The starting design was a nanobody of 115 residues, modelled against pyrimidine/purine nucleoside phosphorylase from Massilia, an enzyme that uses phosphate to split nucleosides. Both chains are numbered sequentially from their first residue, not by an antibody scheme.

Target sequence: MGNSQFDHVSVTKKANIYFDGKCISHNLVFPDQTRKTLGVIMPGTLTFGTDTPEVMEIVQGKCRARIGPDGEWKTYEGGQQFRVPGQSSFEIEVSEPVHYVCHFSNQ

Starting nanobody sequence: EVQLVESGGGLVQAGESLRLSCAASGSLFGVLQEGWYRQPPGKQREGVAAISIGGRTLYAESVKGRFAISKANAKNTVYLQMNSLRPEDTAVYYCKVDTVAGDYWGQGTQVTVSS

Structure prediction before any mutation:
């Protein structure tokens, strides 16, 4: 799938902590100035809204996710990914802690 | 020191809307996340909405579909649009800005929703 690590990136030391800590992430900045987040979602259900399109790469864990409130649930685990349209949302139901990379579109 | 000032609270009837604003009194550097928290009477403060890198948003389950967070970067202002308000939304609402150098909290604004 992908590499187990990123090389030559800047990492913001202070984490993004969502509410009660069910989602924690770090911002990454690559040499070409693209940004990603590297994070963990603990067991539970969260709904994220999107502005630009995203790809959620599941590094490890077990979850199911759906795009939009009427989307079908699909199961994901390590090595899989899903695309979320911009100006949309996804709901993620985590059963085992999910380690993820969020890839943001530049357009 | 930068201060966060909330505005837009008040008394409304169930089903109505309010828009909260949070403005910084100066420039903030290294902003990571902006959000809204609320403290209902007699309860602990809880997260309501957050907006972070890439415009990604997160909402508490109790408000998703009804509330919308947004920001105007040119004005250092974050907003919370609250639609279809319910009596259980009654709380003091606080804005919070997380930066690389520390976190900032507003003073809070009261929102009261009558049935």

The nanobody lay mostly across strands of the target, with its second complementarity-determining region (CDR2) at the centre. There, Leu58 rested on target Tyr18, Phe19, Leu46 and Phe48, and Ile53 covered target Arg35, Thr37 and Phe104. Ser52 hydrogen-bonded target Tyr18, Thr57 held target Gly49 through both its backbone and its side chain, and Arg56 formed a salt bridge with target Glu54. Towards the edge, Leu32 of CDR1 and Asp103 of CDR3 both met target Lys14, the latter through a salt bridge. The structures were modelled, and every effect on binding described here is a prediction drawn from them, not a measurement. Each step was compared with the parent sequence, meaning the best design reached by that point.

The first step combined the substitutions p.Gln33Met in CDR1 and p.Arg56Asn in CDR2. The pair was predicted to bind more weakly, and the parent sequence was kept. Arg56 had packed against target Phe48 and Cys102 as well as pairing with target Glu54; Asn56 kept only a hydrogen bond to Glu54. Met33 settled on target Tyr18, where Gln33 had made marginal contact. Asparagine was probably too short to cover Phe48 while also reaching Glu54, although the two substitutions were not separated.

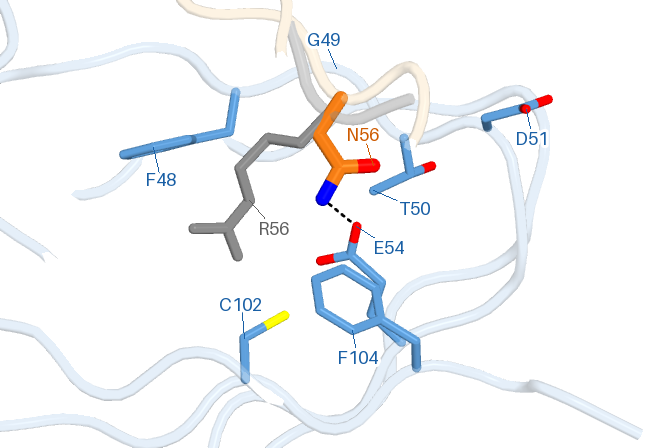
Close-up of p.Arg56Asn, with the old side chain in gray, the new one in orange and target residues, including Phe48, Glu54 and Cys102, in blue. In every panel, a dashed line is a polar contact in that particular model; the text counts only contacts that most of the models share.

The second step brought together p.Leu32Gly in CDR1, p.Leu58Gly in CDR2, and p.Asp98Ser and p.Gly102Pro in CDR3. Computed binding went down sharply, so none was carried forward. The model no longer settled on a dependable arrangement, which leaves no new contacts to interpret. In the parent sequence, Leu32 had rested on target Thr12 and Lys14, and Leu58 on a largely hydrophobic patch. Glycine has no side chain with which to fill either place, a likely but unisolated cause.

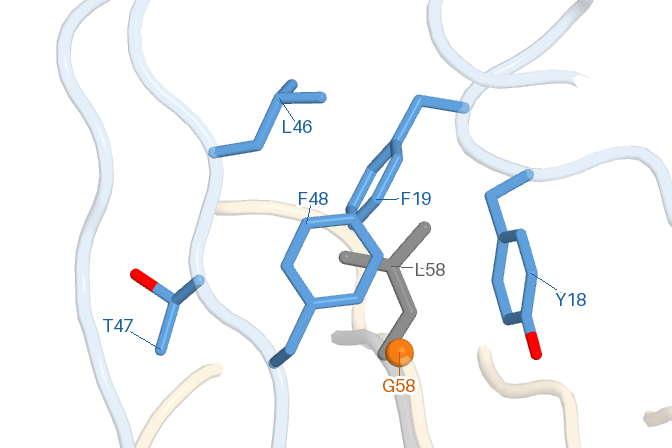
Close-up of p.Leu58Gly, with target residues Tyr18, Phe19, Leu46 and Phe48 among those drawn.

In the third step, p.Ser52Gly in CDR2 was joined by p.Gly102Phe in CDR3. Predicted affinity was essentially unchanged, and the parent sequence stayed in place. Gly52 lost the hydrogen bond that Ser52 had made to target Tyr18, while neighbouring Ala50 came to rest on that tyrosine. Phe102, like the glycine before it, only grazed target Lys14. The serine's hydrogen bond was probably worth little, or its loss was offset nearby.

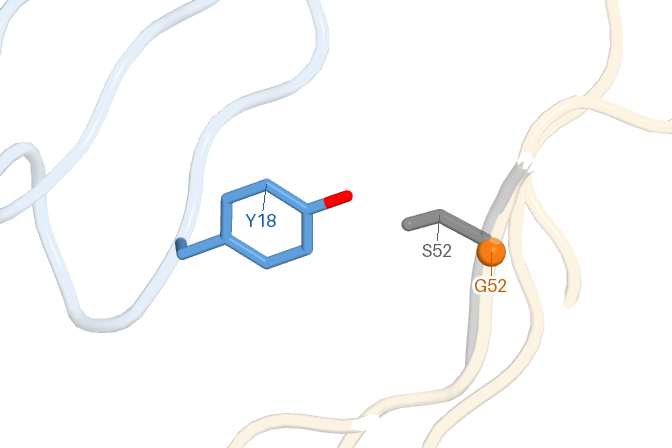
Close-up of p.Ser52Gly, with target residue Tyr18 drawn.

The fourth step paired p.Gly54Leu with p.Arg56Gln, both in CDR2. It was expected to enhance affinity, and both substitutions entered the parent sequence. Gly54 had offered little to the target, whereas Leu54 packed on target Arg35 and Phe104. Gln56 stayed on target Phe48 and exchanged the salt bridge with Glu54 for a hydrogen bond. Elsewhere, the side chain of Gln33 gained a hydrogen bond to the backbone of target Ile17, while Ser52 lost its bond to Tyr18. The new hydrophobic contact at position 54 may explain part of the gain, but the two changes were not tested apart.

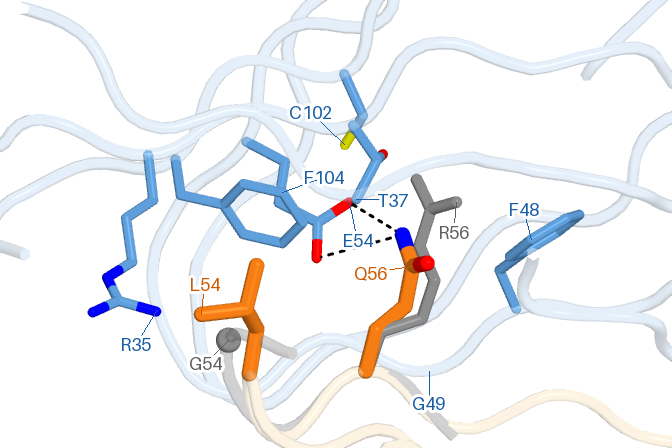
Close-up of p.Arg56Gln and p.Gly54Leu, with target residues Arg35, Phe48, Glu54 and Phe104 among those drawn.

The fifth step introduced p.Leu54Ile in CDR2 and p.Gly102Ile in CDR3. The result was a predicted loss of affinity, and the parent sequence was retained. Ile54 still touched target Phe104 but let go of target Arg35; Ile102 remained at the margin of target Lys14. Isoleucine is as hydrophobic as leucine but differently branched, so shape is the more likely issue at position 54.

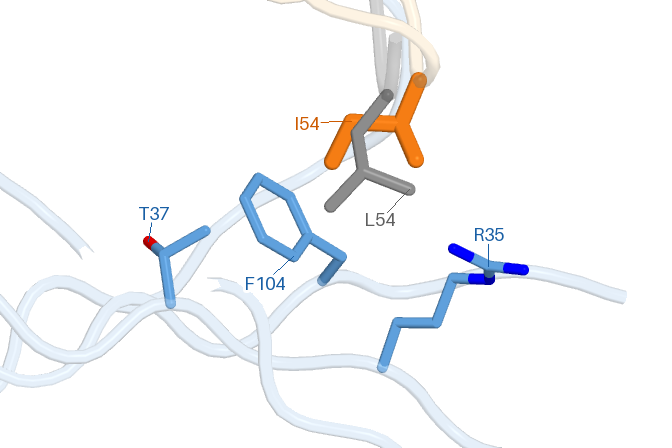
Close-up of p.Leu54Ile, with target residues Arg35, Thr37 and Phe104 drawn.

The sixth step placed p.Ala50Pro alongside p.Leu58Tyr, both in CDR2. Together they were predicted to destabilize the complex severely, and neither was kept. Ala50 had rested on target Tyr18, and Leu58 on target Tyr18, Phe19, Cys23 and Phe48; with both replaced, no reliable placement emerged. Tyrosine's greater bulk and polar hydroxyl probably suited the patch beneath position 58 less well than leucine, though proline may have contributed.

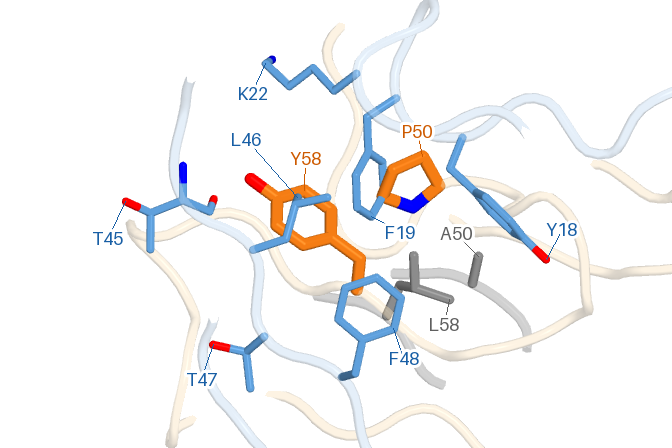
Close-up of p.Leu58Tyr and p.Ala50Pro laid onto the earlier design's pose, with target residues Tyr18, Phe19, Leu46 and Phe48 among those drawn.

The seventh step joined p.Leu54Ile, p.Thr57His and p.Tyr59Arg in CDR2 to p.Asp98Ser in CDR3. It was expected to reduce affinity greatly, and the parent sequence was unchanged. Several contacts nevertheless looked sound: Ile54 touched target Arg35, Lys36, Thr37 and Phe104, Arg59 preserved the backbone pairing with target Thr47, and Ser98 gained a hydrogen bond to target Lys14. His57 kept its backbone pairing with target Gly49, but its side chain bonded target Asp51 instead of the Gly49 backbone, and Gln56 lost its bond to target Glu54. Losing those two hydrogen bonds may have mattered, but the contacts do not fully account for so large a drop.

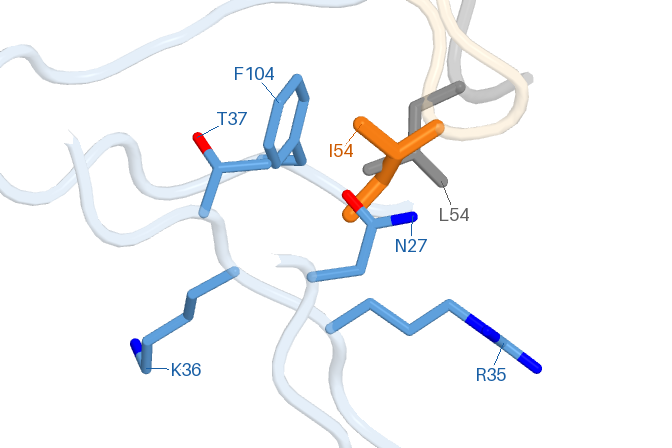
Close-up of p.Leu54Ile, with target residues Arg35, Lys36, Thr37 and Phe104 among those drawn.

The eighth step changed four positions, with p.Leu32Glu and p.Gln33Val in CDR1 and p.Ala50Val and p.Thr57Trp in CDR2. Computed binding fell heavily, and all four were set aside. Glu32 left target Lys14 for a hydrogen bond to target Asn27. Val33 stayed on target Tyr18 but lost the bond to the backbone of Ile17, and Val50 also remained on Tyr18. Trp57 packed on target Gly49, Thr50 and Asp51 without the side-chain hydrogen bond of Thr57. Gln56 came off target Phe48, and Tyr59 lost its backbone pairing with target Thr47. The bulk of tryptophan may have disturbed these neighbours.

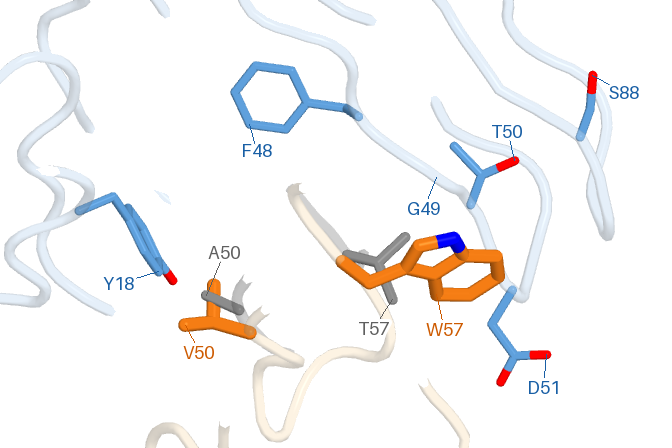
Close-up of p.Thr57Trp and p.Ala50Val, with target residues Tyr18, Gly49, Thr50 and Asp51 among those drawn.

The ninth step combined p.Gln56Asn with p.Leu58Ile in CDR2. This pair was predicted to bind far more weakly, leaving the parent sequence as it was. Asn56 retained the hydrogen bond to target Glu54 but exchanged target Phe48 for Phe104. Ile58 held on to target Tyr18, Phe19 and Phe48, with Leu46 replacing Cys23. Because Ile58 kept most of its surroundings, the shorter side chain at position 56 is the likelier source of the loss, though this step alone cannot show it.

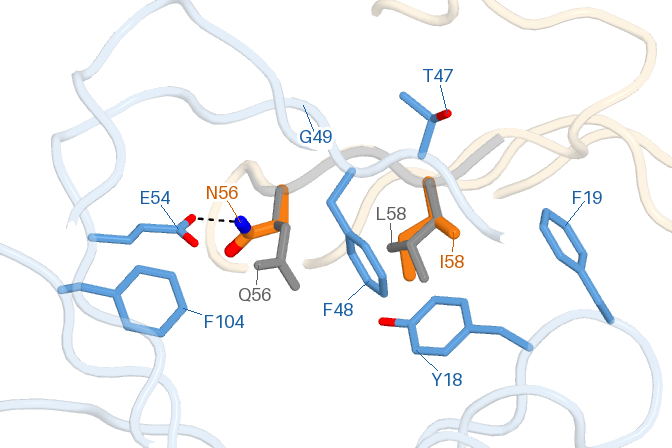
Close-up of p.Leu58Ile and p.Gln56Asn, with target residues Tyr18, Phe19, Phe48 and Glu54 among those drawn.

The tenth step contained p.Ser52Asp and p.Ile53Val in CDR2 and p.Thr99Val and p.Val100Ile in CDR3. A large predicted loss followed, and no substitution was adopted. Asp52 and Val53 remained marginal, as their predecessors had been, near target Tyr18 and Asn27 respectively. Val99 preserved the hydrogen bond from its backbone to target Lys14, and Ile100 still brushed that lysine. The contacts barely moved and do not explain the size of the drop.

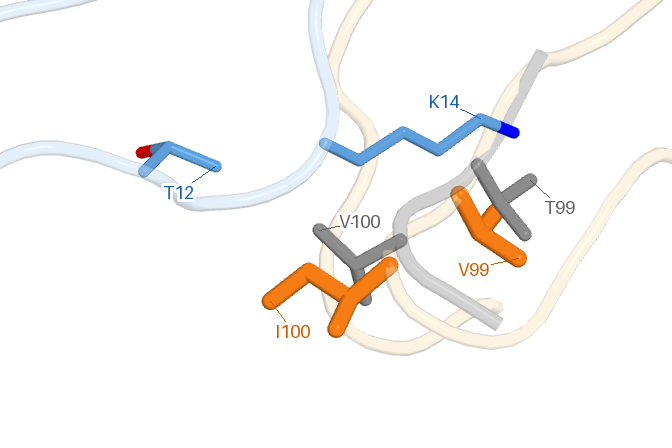
Close-up of p.Thr99Val and p.Val100Ile, with target residues Thr12 and Lys14 drawn.

The eleventh step united p.Leu58Ile in CDR2 with p.Val100Glu in CDR3. The design was predicted to bind more tightly, and both substitutions joined the parent sequence. Ile58 lay on target Tyr18, Phe19, Leu46 and Phe48, much as leucine had. Val100 had only skimmed target Thr12 and Lys14, whereas Glu100 packed on Thr12. A negative charge in the neighbourhood of Lys14 may have helped, although no salt bridge was modelled and the credit cannot be divided.

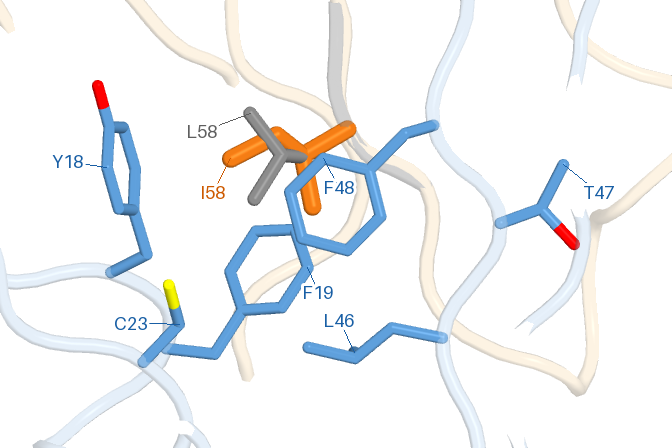
Close-up of p.Leu58Ile, with target residues Tyr18, Phe19, Leu46 and Phe48 among those drawn.

The twelfth step assembled p.Leu32Ile in CDR1, p.Leu54Ile in CDR2, and p.Asp98Gln and p.Asp103Gly in CDR3. Affinity was expected to fall steeply, and the parent sequence was maintained. Ile32 stayed on target Lys14, and Ile54 on target Arg35 and Phe104; Gln98 was marginal. Gly103, however, could not reproduce the salt bridge between Asp103 and Lys14, and Gln56 lost its hydrogen bond to target Glu54. The missing charge at position 103 is a plausible main cause, not an isolated one.

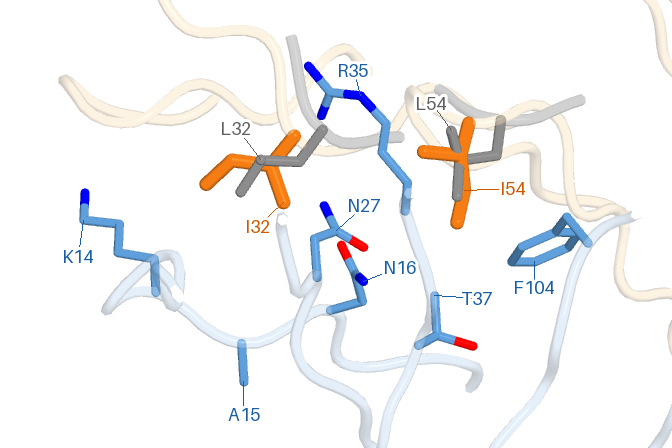
Close-up of p.Leu54Ile and p.Leu32Ile, with target residues Lys14, Arg35 and Phe104 among those drawn.

The thirteenth step coupled p.Gln56Leu to p.Thr57Phe, adjacent in CDR2. It was predicted to destabilize the complex strongly, and neither was retained. Leu56 still covered target Phe48 but lost target Phe104 and the hydrogen bond to Glu54. Phe57 kept the backbone pairing with target Gly49 and packed on Gly49 and Thr50, without the side-chain bond that Thr57 had made. Neither new side chain can hydrogen-bond, which probably counted against both.

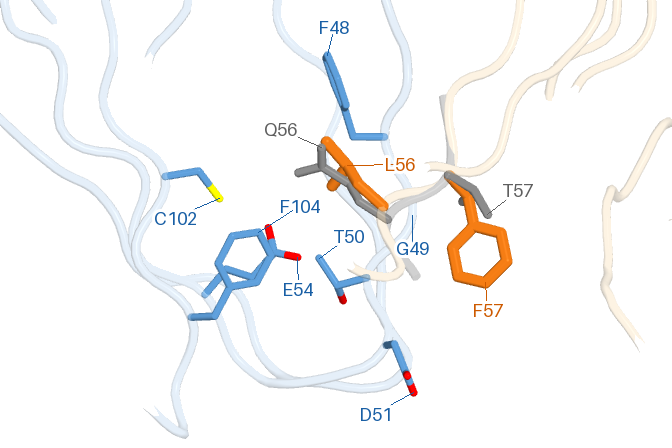
Close-up of p.Thr57Phe and p.Gln56Leu, with target residues Phe48, Gly49, Thr50 and Glu54 among those drawn.

The fourteenth step set p.Ala50Met beside p.Thr57Asn in CDR2. Computed binding again went down by a wide margin, and the parent sequence stood. Met50 remained on target Tyr18 and added Phe19. Asn57 kept the backbone pairing with target Gly49 but not the side-chain hydrogen bond, and Gln56 came away from target Phe48. Asparagine is polar, so polarity alone seems not to be enough at position 57; threonine's size and shape may matter too.

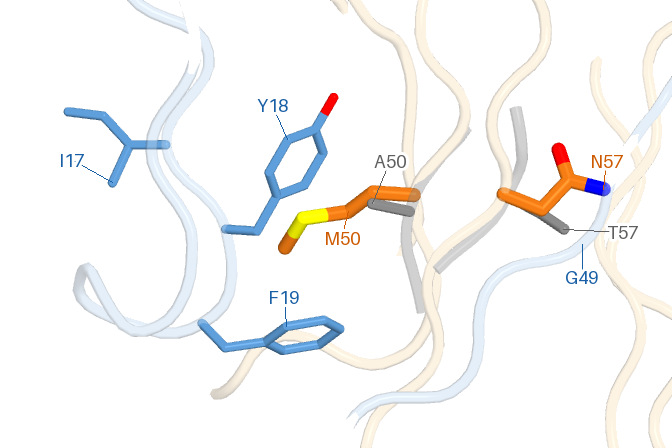
Close-up of p.Thr57Asn and p.Ala50Met, with target residues Tyr18, Phe19 and Gly49 among those drawn.

The fifteenth step applied p.Leu32Trp in CDR1, p.Leu54Ala and p.Gln56Asn in CDR2, and p.Asp103Tyr in CDR3. A severe predicted loss resulted, and none of the four was kept. No trustworthy arrangement was recovered, so only the former contacts can be discussed: Leu32 on target Lys14, Leu54 on Arg35 and Phe104, Gln56 with Phe48, Phe104 and Glu54, and Asp103 paired with Lys14. Uncharged tyrosine could not have preserved that salt bridge, but any of the four may have contributed.

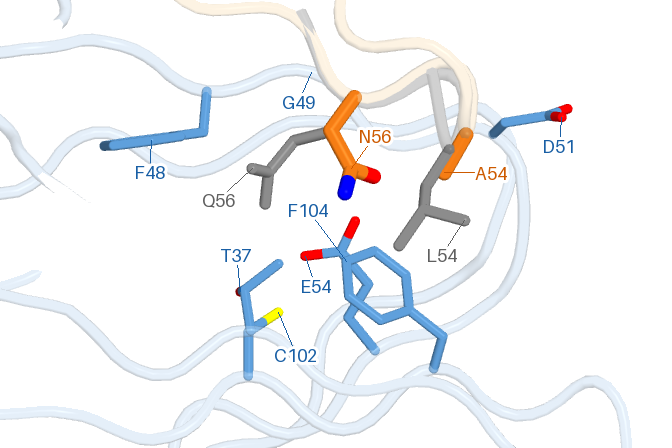
Close-up of p.Gln56Asn and p.Leu54Ala laid onto the earlier design's pose, with target residues Phe48, Glu54 and Phe104 among those drawn.

The sixteenth step included p.Gln33Asn in CDR1, p.Ser52Met and p.Ile53Glu in CDR2, and p.Asp98Ser in CDR3. Together they were predicted to stabilize the complex, and all four passed into the parent sequence. Asn33 stayed on target Tyr18 and exchanged the bond to the Ile17 backbone for one to Asn16. Ser52 and Ile53 had been marginal; Met52 now packed on target Thr37 and Phe104, and Glu53 formed a salt bridge with target Arg35. Ser98 remained peripheral. The pairing of opposite charges at position 53 probably helped, although its share is unknown.

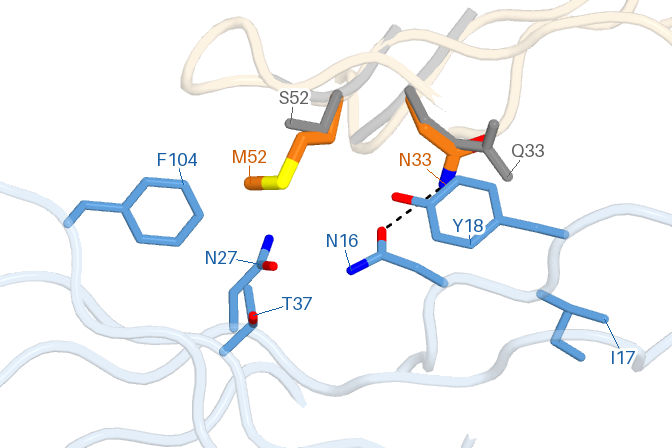
Close-up of p.Gln33Asn and p.Ser52Met, with target residues Asn16, Tyr18, Thr37 and Phe104 among those drawn.

The seventeenth step tested p.Asn33Met in CDR1 with p.Gln56Asn in CDR2. The combination was expected to reduce affinity substantially, and the parent sequence was preserved. Met33 kept target Tyr18 but lost the hydrogen bond to Asn16. Asn56 held only target Phe104, giving up Phe48 and both the packing and the hydrogen bond with Glu54. Met52 also shifted from target Thr37 and Phe104 to Tyr18. The short reach of asparagine at position 56 again offers a reasonable, if unproven, explanation.

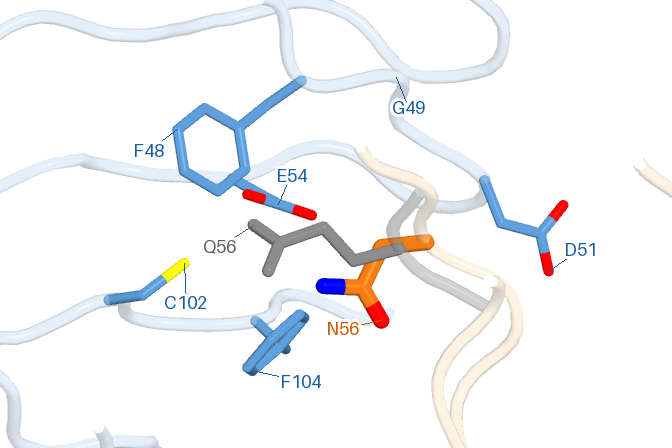
Close-up of p.Gln56Asn, with target residues Phe48, Glu54 and Phe104 among those drawn.

The eighteenth step matched p.Leu32Lys in CDR1 with p.Ile58Arg in CDR2. Predicted binding collapsed, and both were discarded. The model gave no dependable placement. Previously, Leu32 had rested on target Lys14, and Ile58 on target Tyr18, Phe19, Leu46 and Phe48. Arginine would put a positive charge over that mainly hydrophobic patch, a probable contributor, while Lys32 would bring a like charge towards Lys14.

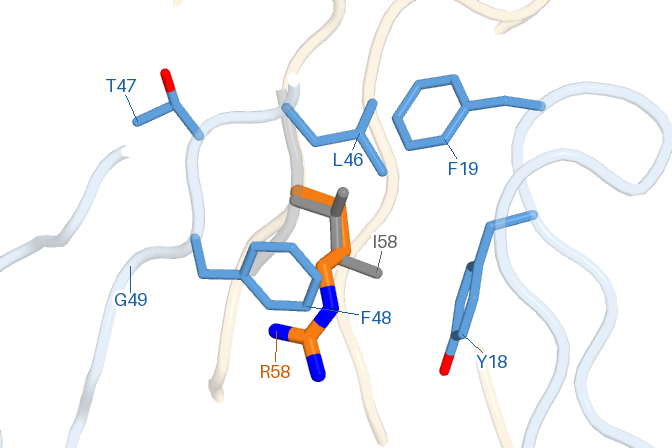
Close-up of p.Ile58Arg, with target residues Tyr18, Phe19, Leu46 and Phe48 among those drawn.

The parent sequence established at the sixteenth step was therefore the best overall, and was predicted to bind much more tightly than the starting design. It carried p.Gln33Asn, p.Ser52Met, p.Ile53Glu, p.Gly54Leu, p.Arg56Gln, p.Leu58Ile, p.Asp98Ser and p.Val100Glu.

Final nanobody sequence: EVQLVESGGGLVQAGESLRLSCAASGSLFGVLNEGWYRQPPGKQREGVAAIMELGQTIYAESVKGRFAISKANAKNTVYLQMNSLRPEDTAVYYCKVSTEAGDYWGQGTQVTVSS

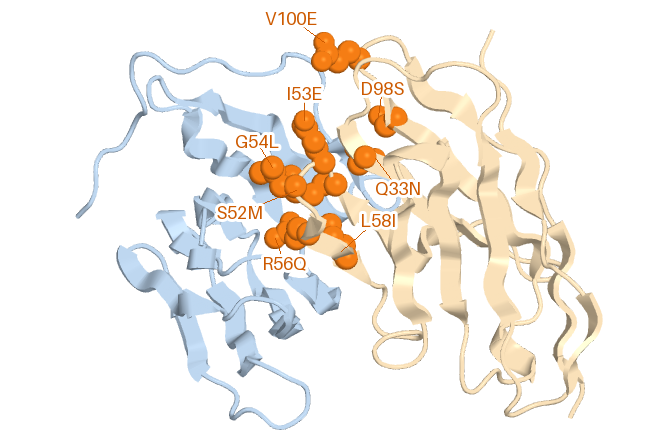
The whole final complex, with the target in pale blue, the nanobody in pale orange and the side chains that differ from the start as orange spheres.

Taken together, the predictions favored a CDR2 that was hydrophobic where it crossed the target's aromatic patch and polar at defined points around it. Position 58 called for leucine or isoleucine over target Tyr18, Phe19 and Phe48; glycine, tyrosine and arginine all appeared in steps that lost a dependable pose. Position 54 favored leucine against target Arg35 and Phe104, with isoleucine and alanine found only in weaker designs. At position 56, glutamine both covered target Phe48 and hydrogen-bonded Glu54. Asparagine there accompanied a loss every time, and leucine did so once. Thr57 was best left alone, since histidine, tryptophan, phenylalanine and asparagine all lost its side-chain bond to the Gly49 backbone. Small Ala50 also had no successful replacement. Met52 and Glu53 came with a gain, the latter facing target Arg35.

Around target Lys14, the predictions favored keeping Leu32 and the negative charge of Asp103, and Glu100 nearby was compatible with improvement. Asn33 suited target Asn16 and Tyr18 better than methionine did. Most of these substitutions were tested in combination, so the lessons describe patterns across steps and not the proven effect of any single residue. What to avoid is clearer: short or charged side chains over the aromatic patch, loss of the hydrogen bonds to Gly49 and Glu54, and removal of the acidic partner of Lys14.